# Nanobody swaps against a Nitrospira tetratricopeptide repeat protein

A glutamine on a short loop, its amide able both to donate and to accept hydrogen bonds, marked one edge of an otherwise largely helical, leucine-rich site. The target was a tetratricopeptide repeat protein from Nitrospira sp., possibly a single domain of it, and the binder was a nanobody. All structures and binding effects described here were computed, not measured.

Target sequence: MTIKNGDAPDNISCVNRLTIQDCLERLRQLTDTLALCPTDIITRCELAALLERLGQHEEALANWNAALSSQPNNLMAREGSARCRQWMGRSLQFPS

Starting nanobody: QVQLQESGGGLVQPGGSLRLSCAASGSTSSIFLMGWYRQPPGKQREWVATIFSTGSEGYADSVKGRFAISRDNAKNTVYLQMNDLKPEDTAVYYCNAITASGTSWGQGTQVTVSS

Modelled complex:
């Protein structure tokens, strides 16, 4: 129980097999790779998927959409974008 | 690029408190998260605490209940409130940011807890 979140779904699902520290280290590796190679679609999708698993749906959506800007027919990115939009739609059911 | 500037380190007695600050500048809207790591003397750097852009917080077990991370959005600054400090908390503390375009690290600030 290493992440506090007042109203979001459980953000620690990856902790069951990995520590939060392992997830943070992977995030760093992925973003460093993208700094060198911004159009690396595989790495972009891995980053988006990891952010989604960590409950960071707005950031995940931005990265799924970045992948789609480069490769519009990428199935993983299209599915990821749709999932994140659905989740964000549920959050907007209480607009205030 | 994001630039990070730490401050607030120093010498404190056991049981004391310090508050570290990390001011972010540059492309701060692209930050996914900010956090603190520390490197004790002669040991590898270890994670301390993280705050995500959504406000979610995470802590290493060794600091839970004693340390609190927070963010001042108006100042693009992240804080680490360290209470009930112990000699094993002695380390160089580093601020870290993970952004869409890579990671950034501060230069570090020394915290020494000594009786």
């Amino acid at each position: 129980m290493t992440i506090k979140n007042g109203d979001a779904p459980d953000n620690i699902s990856c902790v069951n097999r990995l520590t939060i520290q392992d997830c943070l280290e992977r995030l760093r590796q992925l973003t460093d790779t993208l700094a060198l190679c911004p159009t690396d679609i595989i790495t972009r999708c891995e980053l988006a998927a990891l952010l989604e698993r960590l409950g960071q749906h707005e950031e995940a959506l931005a990265n799924w959409n970045a992948a789609l800007s480069s490769q519009p027919n990428n199935l993983m990115a299209r599915e990821g974008s749709a999932r994140c939009r659905q989740w964000m739609g549920r959050s907007l059911q209480f607009p205030s | 690029q994001v630039q990070l500037q730490e401050s607030g380190g120093g010498l404190v007695q056991p049981g004391g408190s310090l508050r570290l600050s990390c001011a972010a500048s540059g492309s701060t809207s692209s930050i996914f998260l900010m956090g603190w790591y520390r490197q004790p003397p002669g040991k590898q750097r270890e994670w301390v605490a993280t705050i995500f852009s959504t406000g979610s917080e995470g802590y290493a077990d060794s600091v839970k209940g004693r340390f609190a991370i927070s963010r001042d959005n108006a100042k693009n600054t992240v804080y680490l409130q360290m209470n009930d400090l112990k000699p094993e908390d002695t380390a160089v503390y580093y601020c870290n940011a993970i952004t869409a375009s890579g990671t950034s690290w501060g230069q570090g600030t020394q915290v020494t807890v000594s009786s």

Numbering runs sequentially along each chain, without an antibody scheme. Every swap was in the nanobody, and each variant was built on and compared with the reference, the best design up to that point.

## The loops facing Thr31 and Gln56

The first swap, p.Ile98Leu, altered a CDR3 residue that lay against the target's Leu27, Arg28 and Thr31. The model expected binding to fall. No reliable pose emerged, so contacts could not explain why such a conservative swap fared poorly.

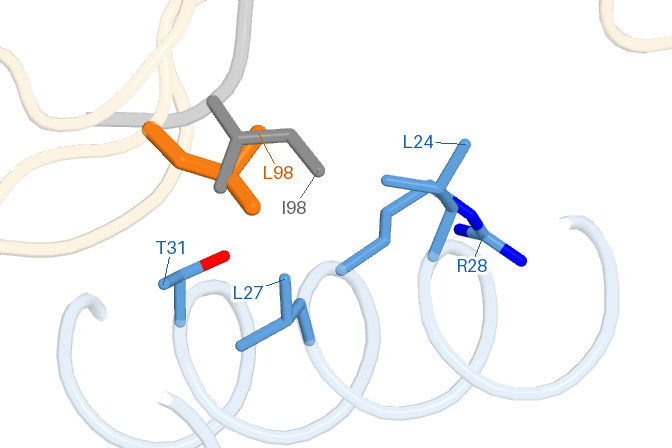
The p.Ile98Leu swap near Leu27, Arg28 and Thr31, with the old side chain gray, the new one orange and target residues blue. Only one of the repeated predictions is pictured each time, with dashes for its possible hydrogen bonds; the text follows the consensus of the predictions, so the two can differ.

Next, p.Phe32Val was paired with p.Ser56His. Phe32 in CDR1 rested on the target's Thr31, Leu47, Leu51 and Glu59, while Ser56 in CDR2 grazed Asn11 and Gln56. This variant was a worse predicted binder than the reference. Its placement was uncertain; valine may have been too short, or histidine too bulky.

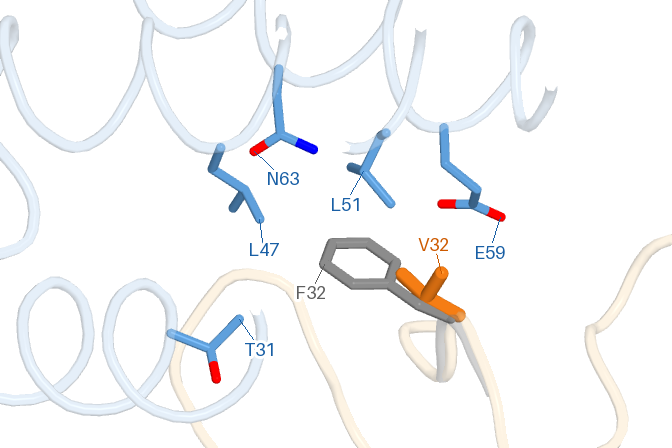
The p.Phe32Val swap laid onto the earlier pose, near Thr31, Leu47, Leu51 and Glu59.

The same serine was replaced in p.Ser56Trp, alongside p.Gly102Thr at a CDR3 glycine that skimmed the target's Thr31, Asp32 and Ala35. The pair probably impaired binding, according to the model. Again no dependable pose formed, and either larger residue could have crowded the interface.

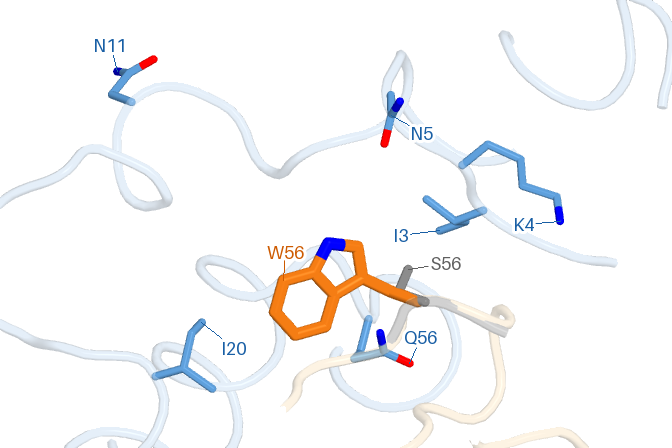
The p.Ser56Trp swap near Lys4, Asn11, Ile20 and Gln56.

In p.Thr54Asn, the CDR2 threonine being replaced lay against the target's Gln56 and hydrogen-bonded to it. With asparagine installed, the nanobody was predicted to be a superior binder. Asn54 bonded to Gln56 through both side chain and backbone, and also to the backbone of Gly55. Its longer amide side chain probably suited the exposed polar groups of this loop. The variant became the reference.

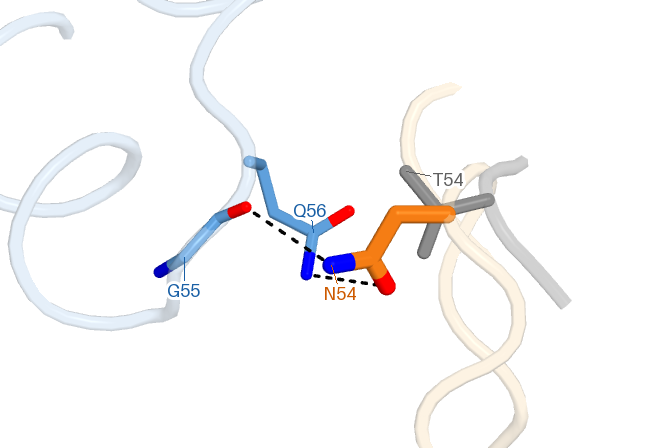
The p.Thr54Asn swap beside Gly55 and Gln56.

The pair p.Ile98Ala and p.Gly102Ser shortened the side chain on the target's Leu27, Arg28 and Thr31 and replaced the glycine near Thr31 and Asp32. It appeared binding-neutral in the prediction and was not kept. Ala98 had no stable contact, Ser102 only brushed Thr31, and the pose shifted, costing packing against Leu24, Leu47 and Gln56. The contacts did not explain why these losses were tolerated.

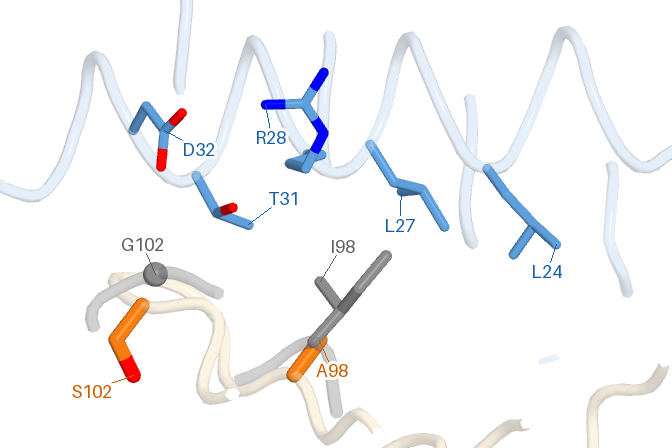
The p.Ile98Ala and p.Gly102Ser swaps near Leu27, Arg28, Thr31 and Asp32.

## The hydrophobic face and its rim

The swap p.Phe32Leu removed the ring resting on the target's Thr31, Leu47, Leu51 and Glu59. It came with p.Ser101Leu, at a CDR3 serine loosely adjoining Thr31 and Ala35. The computed effect on binding was positive, and both were carried forward. Leu32 retained only the Glu59 contact and Leu101 just reached Ala35, so the contacts offered no clear reason for the gain.

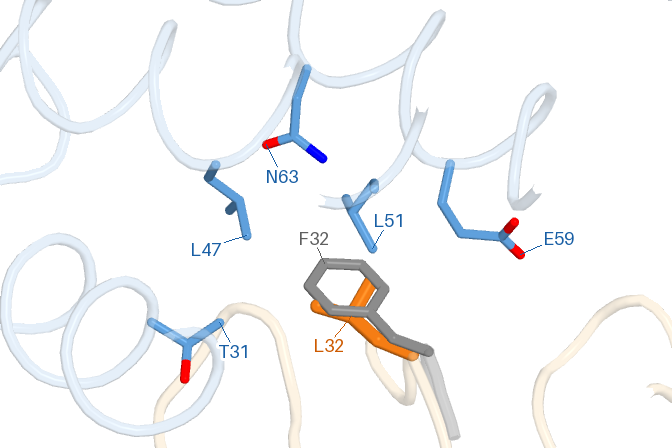
The p.Phe32Leu swap near Thr31, Leu47, Leu51 and Glu59.

For p.Leu32Lys with p.Ser56Leu, replacing residues that lay on the target's Glu59 and grazed its Gln56 respectively, the model expected binding to fall sharply. No trustworthy pose remained. Lysine could in principle pair with Glu59, but a charge near the target's leucines may have been costly, as may extra bulk at binder position 56.

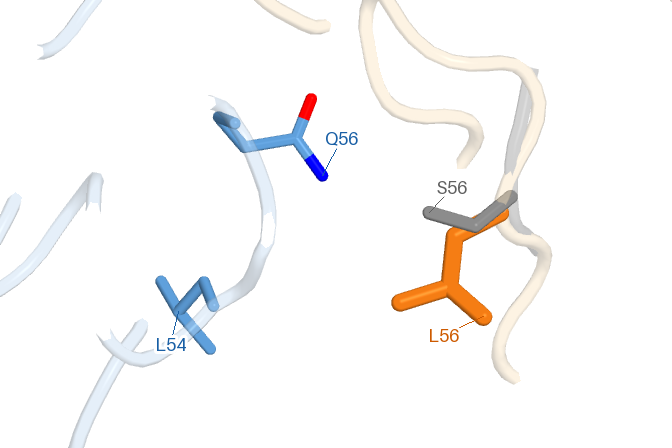
The p.Ser56Leu swap laid onto the earlier pose, near Leu54 and Gln56.

The next variant combined p.Ile98His, opposite the target's Leu27, Arg28 and Thr31, with p.Leu101Ile, at the fringe of Ala35. It was a far worse predicted binder than the reference. His98 kept Leu27 and Arg28 and hydrogen-bonded to Thr31, while Ile101 remained peripheral. However, binder Thr103 lost its hydrogen bonds to Asp32, and binder Lys64 approached the like-charged Arg17. These changes may have outweighed the new bond.

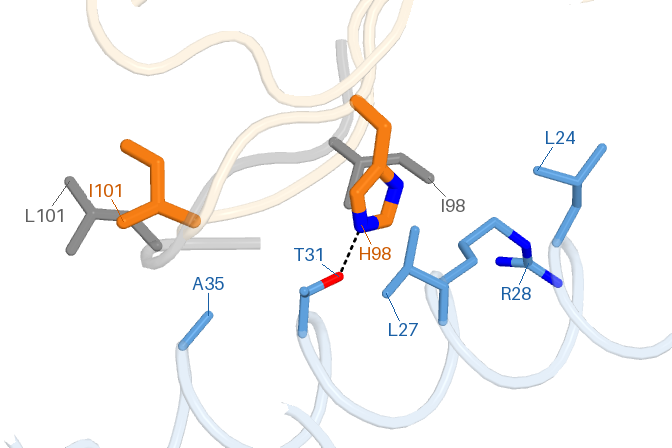
The p.Ile98His and p.Leu101Ile swaps near Leu27, Arg28, Thr31 and Ala35.

## CDR2 and the Gly55–Gln56 loop

The single swap p.Ser53Gly removed a serine that hydrogen-bonded to the target's Gln56 and Glu59. The model indicated that it probably improved binding. Gly53 gave up Glu59 and bonded to Gln56 through its backbone. Glycine's flexibility may have let CDR2 settle more comfortably against the loop, and this variant became the reference.

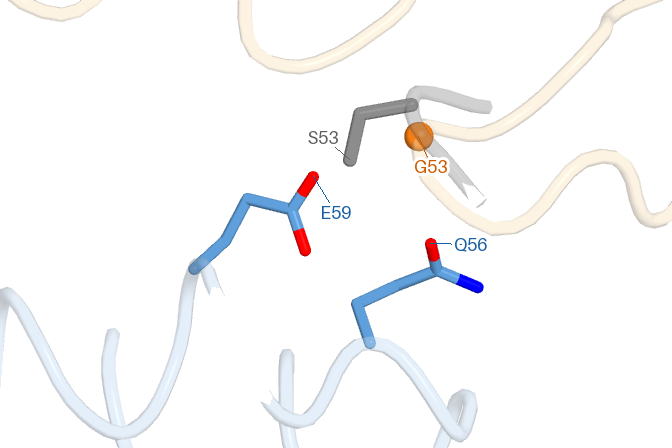
The p.Ser53Gly swap near Gln56 and Glu59.

Histidines were then introduced by p.Phe52His and p.Ser56His. Phe52 had lain against the target's Leu24, Leu54 and Gln56, with Ser56 at the margin of Gln56. With both installed, the nanobody was predicted to be a much inferior binder. It adopted a different pose, with His52 bonded to Glu59 and His56 against Thr31. Losing a hydrophobic ring beside the leucines was one plausible cause.

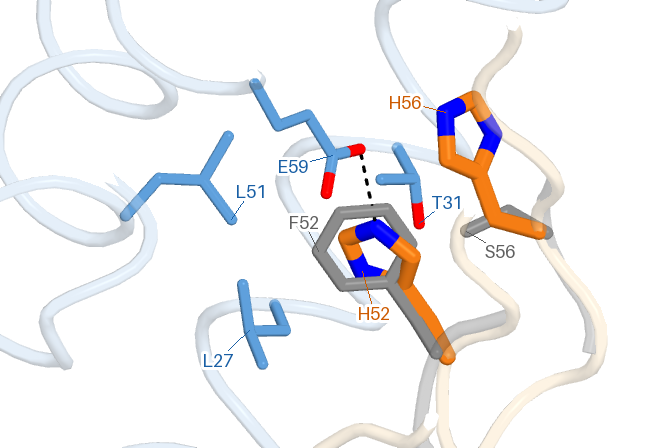
The p.Phe52His and p.Ser56His swaps near Leu27, Thr31, Leu51 and Glu59, with the old binder laid onto the new pose.

The pair p.Gly53Ser and p.Asn54Thr restored the starting residues where the reference bonded to the target's Gly55 and Gln56. In the prediction, this seemed to hurt binding severely. Ser53 regained Glu59 and Thr54 still bonded to Gln56, but the backbone-mediated bonds disappeared and binder Phe52 left Leu24. Together with the single swaps, this suggested that a close fit to the loop mattered more than reaching Glu59.

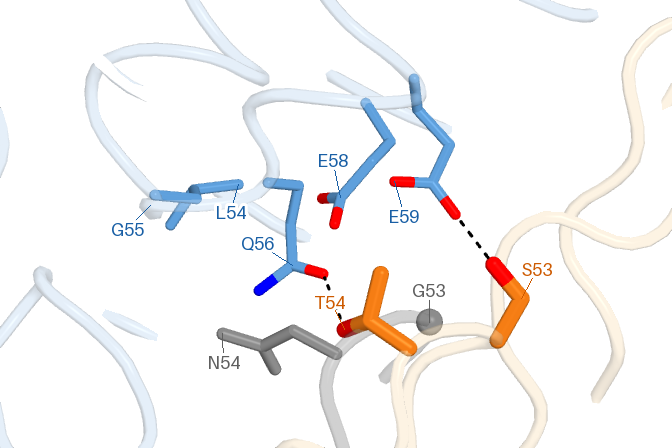
The p.Gly53Ser and p.Asn54Thr swaps near Gly55, Gln56 and Glu59.

## The helix running from Leu24 to Ala35

In CDR3, p.Gly102Phe and p.Thr103Arg replaced a glycine skirting the target's Asp32 and Ala35 and a threonine resting on Arg28. The computed effect on binding was strongly negative. The nanobody could not be placed reliably. The ring may have lacked room, or the new arginine may have been repelled by Arg28.

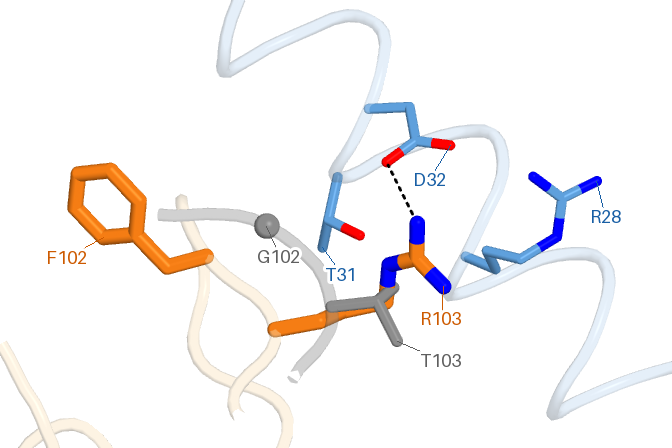
The p.Gly102Phe and p.Thr103Arg swaps near Arg28, Thr31 and Asp32.

The swaps p.Leu33Phe and p.Gly58Ser changed a CDR1 leucine on the target's Leu24 and a CDR2 glycine just within reach of Ile20. The model expected binding to fall. Phe33 met Leu27, Leu51 and Gln56 instead of Leu24, and Ser58 settled against Ile20. The added contacts may not have compensated for leaving Leu24.

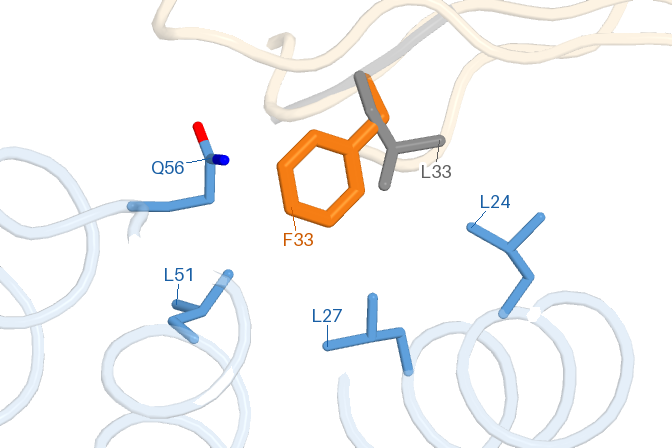
The p.Leu33Phe swap among Leu24, Leu27, Leu51 and Gln56.

Next, p.Ile98Gln replaced the isoleucine on the target's Leu27, Arg28 and Thr31, while p.Ala100Pro replaced a CDR3 alanine lightly touching Thr31 and Ala35. This variant was a better predicted binder and became the reference. Gln98 lay along Leu27 and Arg28 and hydrogen-bonded to Thr31 and the Leu27 backbone. Pro100 made only glancing contacts, but binder Leu32 gained Leu47 and Leu51, and Leu101 gained Leu34. Since histidine had also bonded to Thr31, that bond alone seemed insufficient; glutamine's flexibility or proline's shaping of the loop may have contributed.

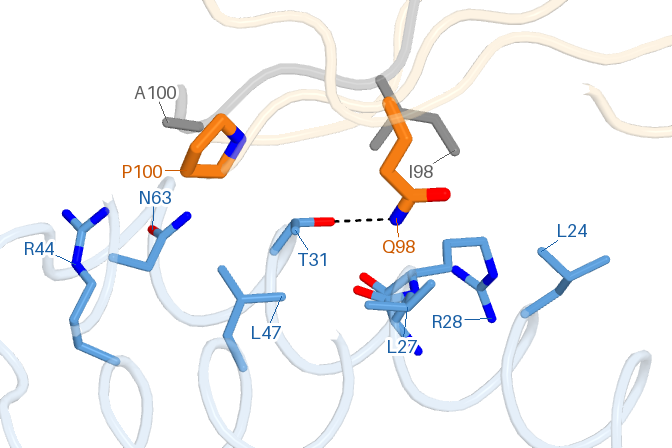
The p.Ile98Gln and p.Ala100Pro swaps near Leu27, Arg28, Thr31, Arg44 and Leu47.

The pair p.Thr99Met and p.Thr103Gln replaced CDR3 threonines that now only grazed the target's Thr31 and, for Thr103, Arg28. By the model's estimate it probably improved binding, and both swaps were kept. Met99 stayed marginal, whereas Gln103 lay against Arg28, perhaps aided by its longer, uncharged side chain. Binder Gln98 moved from Leu27 onto Thr31, and Leu32 lost Leu47, so the source of the gain was uncertain.

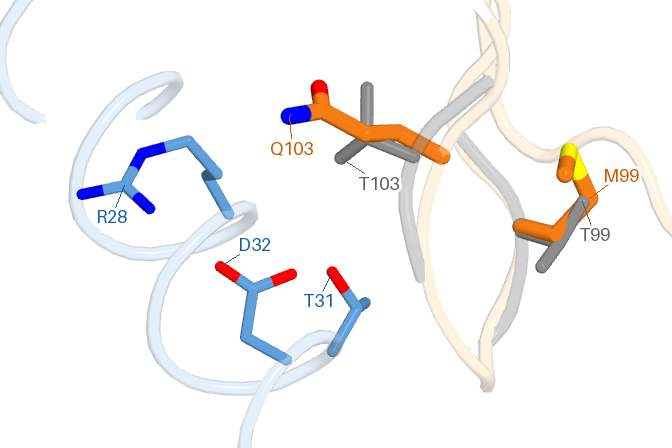
The p.Thr99Met and p.Thr103Gln swaps near Arg28, Thr31 and Asp32.

In CDR2, p.Thr50Met changed a residue resting on the target's Leu24, and p.Glu57Phe changed one without a persistent target contact. With these installed, the nanobody was predicted to be a markedly inferior binder. Met50 still met Leu24 and Phe57 found no stable partner. Despite some new packing elsewhere, binder Gly53 lost its bond to Gln56 and Gln98 its packing against Thr31, suggesting that the added bulk disturbed the fit.

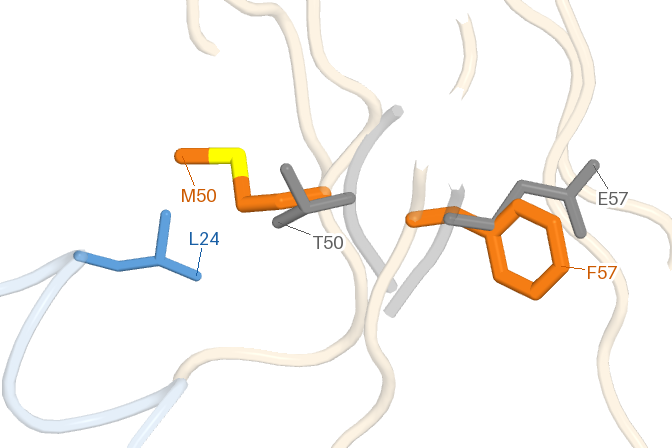
The p.Thr50Met and p.Glu57Phe swaps, with the target's Leu24.

## What the predictions favored

The best design carried p.Phe32Leu, p.Ser53Gly, p.Thr54Asn, p.Ile98Gln, p.Thr99Met, p.Ala100Pro, p.Ser101Leu and p.Thr103Gln. It was predicted to bind far better than the starting nanobody, with a confidently modelled interface.

Best design: QVQLQESGGGLVQPGGSLRLSCAASGSTSSILLMGWYRQPPGKQREWVATIFGNGSEGYADSVKGRFAISRDNAKNTVYLQMNDLKPEDTAVYYCNAQMPLGQSWGQGTQVTVSS

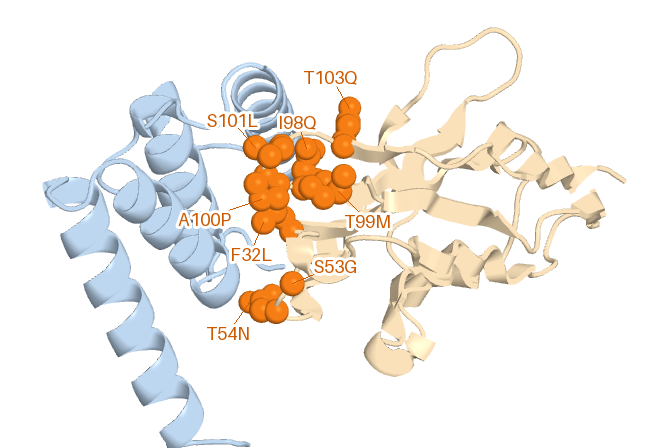
The whole final complex, with the target pale blue, the binder pale orange and side chains differing from the start as orange spheres.

At the target's Gly55–Gln56 loop, the predictions favored a glycine at binder position 53 and an asparagine at 54, the only gains traced to single swaps. On the hydrophobic face, they favored keeping binder Trp47, Leu33, Thr50 and Phe52 around the target's Leu24, with Leu32 against Leu51 and Glu59. Along the helix, the favored CDR3 offered uncharged amides, Gln98 to the target's Thr31 and Gln103 to Arg28. Its Gly102 bonded backbone to backbone with Thr31, and Leu101, following Pro100, covered Leu34 and Pro38.

The predictions disfavored leucine at binder position 98. They also disfavored variants with larger residues at 33, 50, 56 or 102, a positive charge at 32 or 103, or histidine at 52 or 98, although these were tested only in pairs. Overall, they favored a snug backbone fit with neutral hydrogen-bonding groups on either side of a hydrophobic center.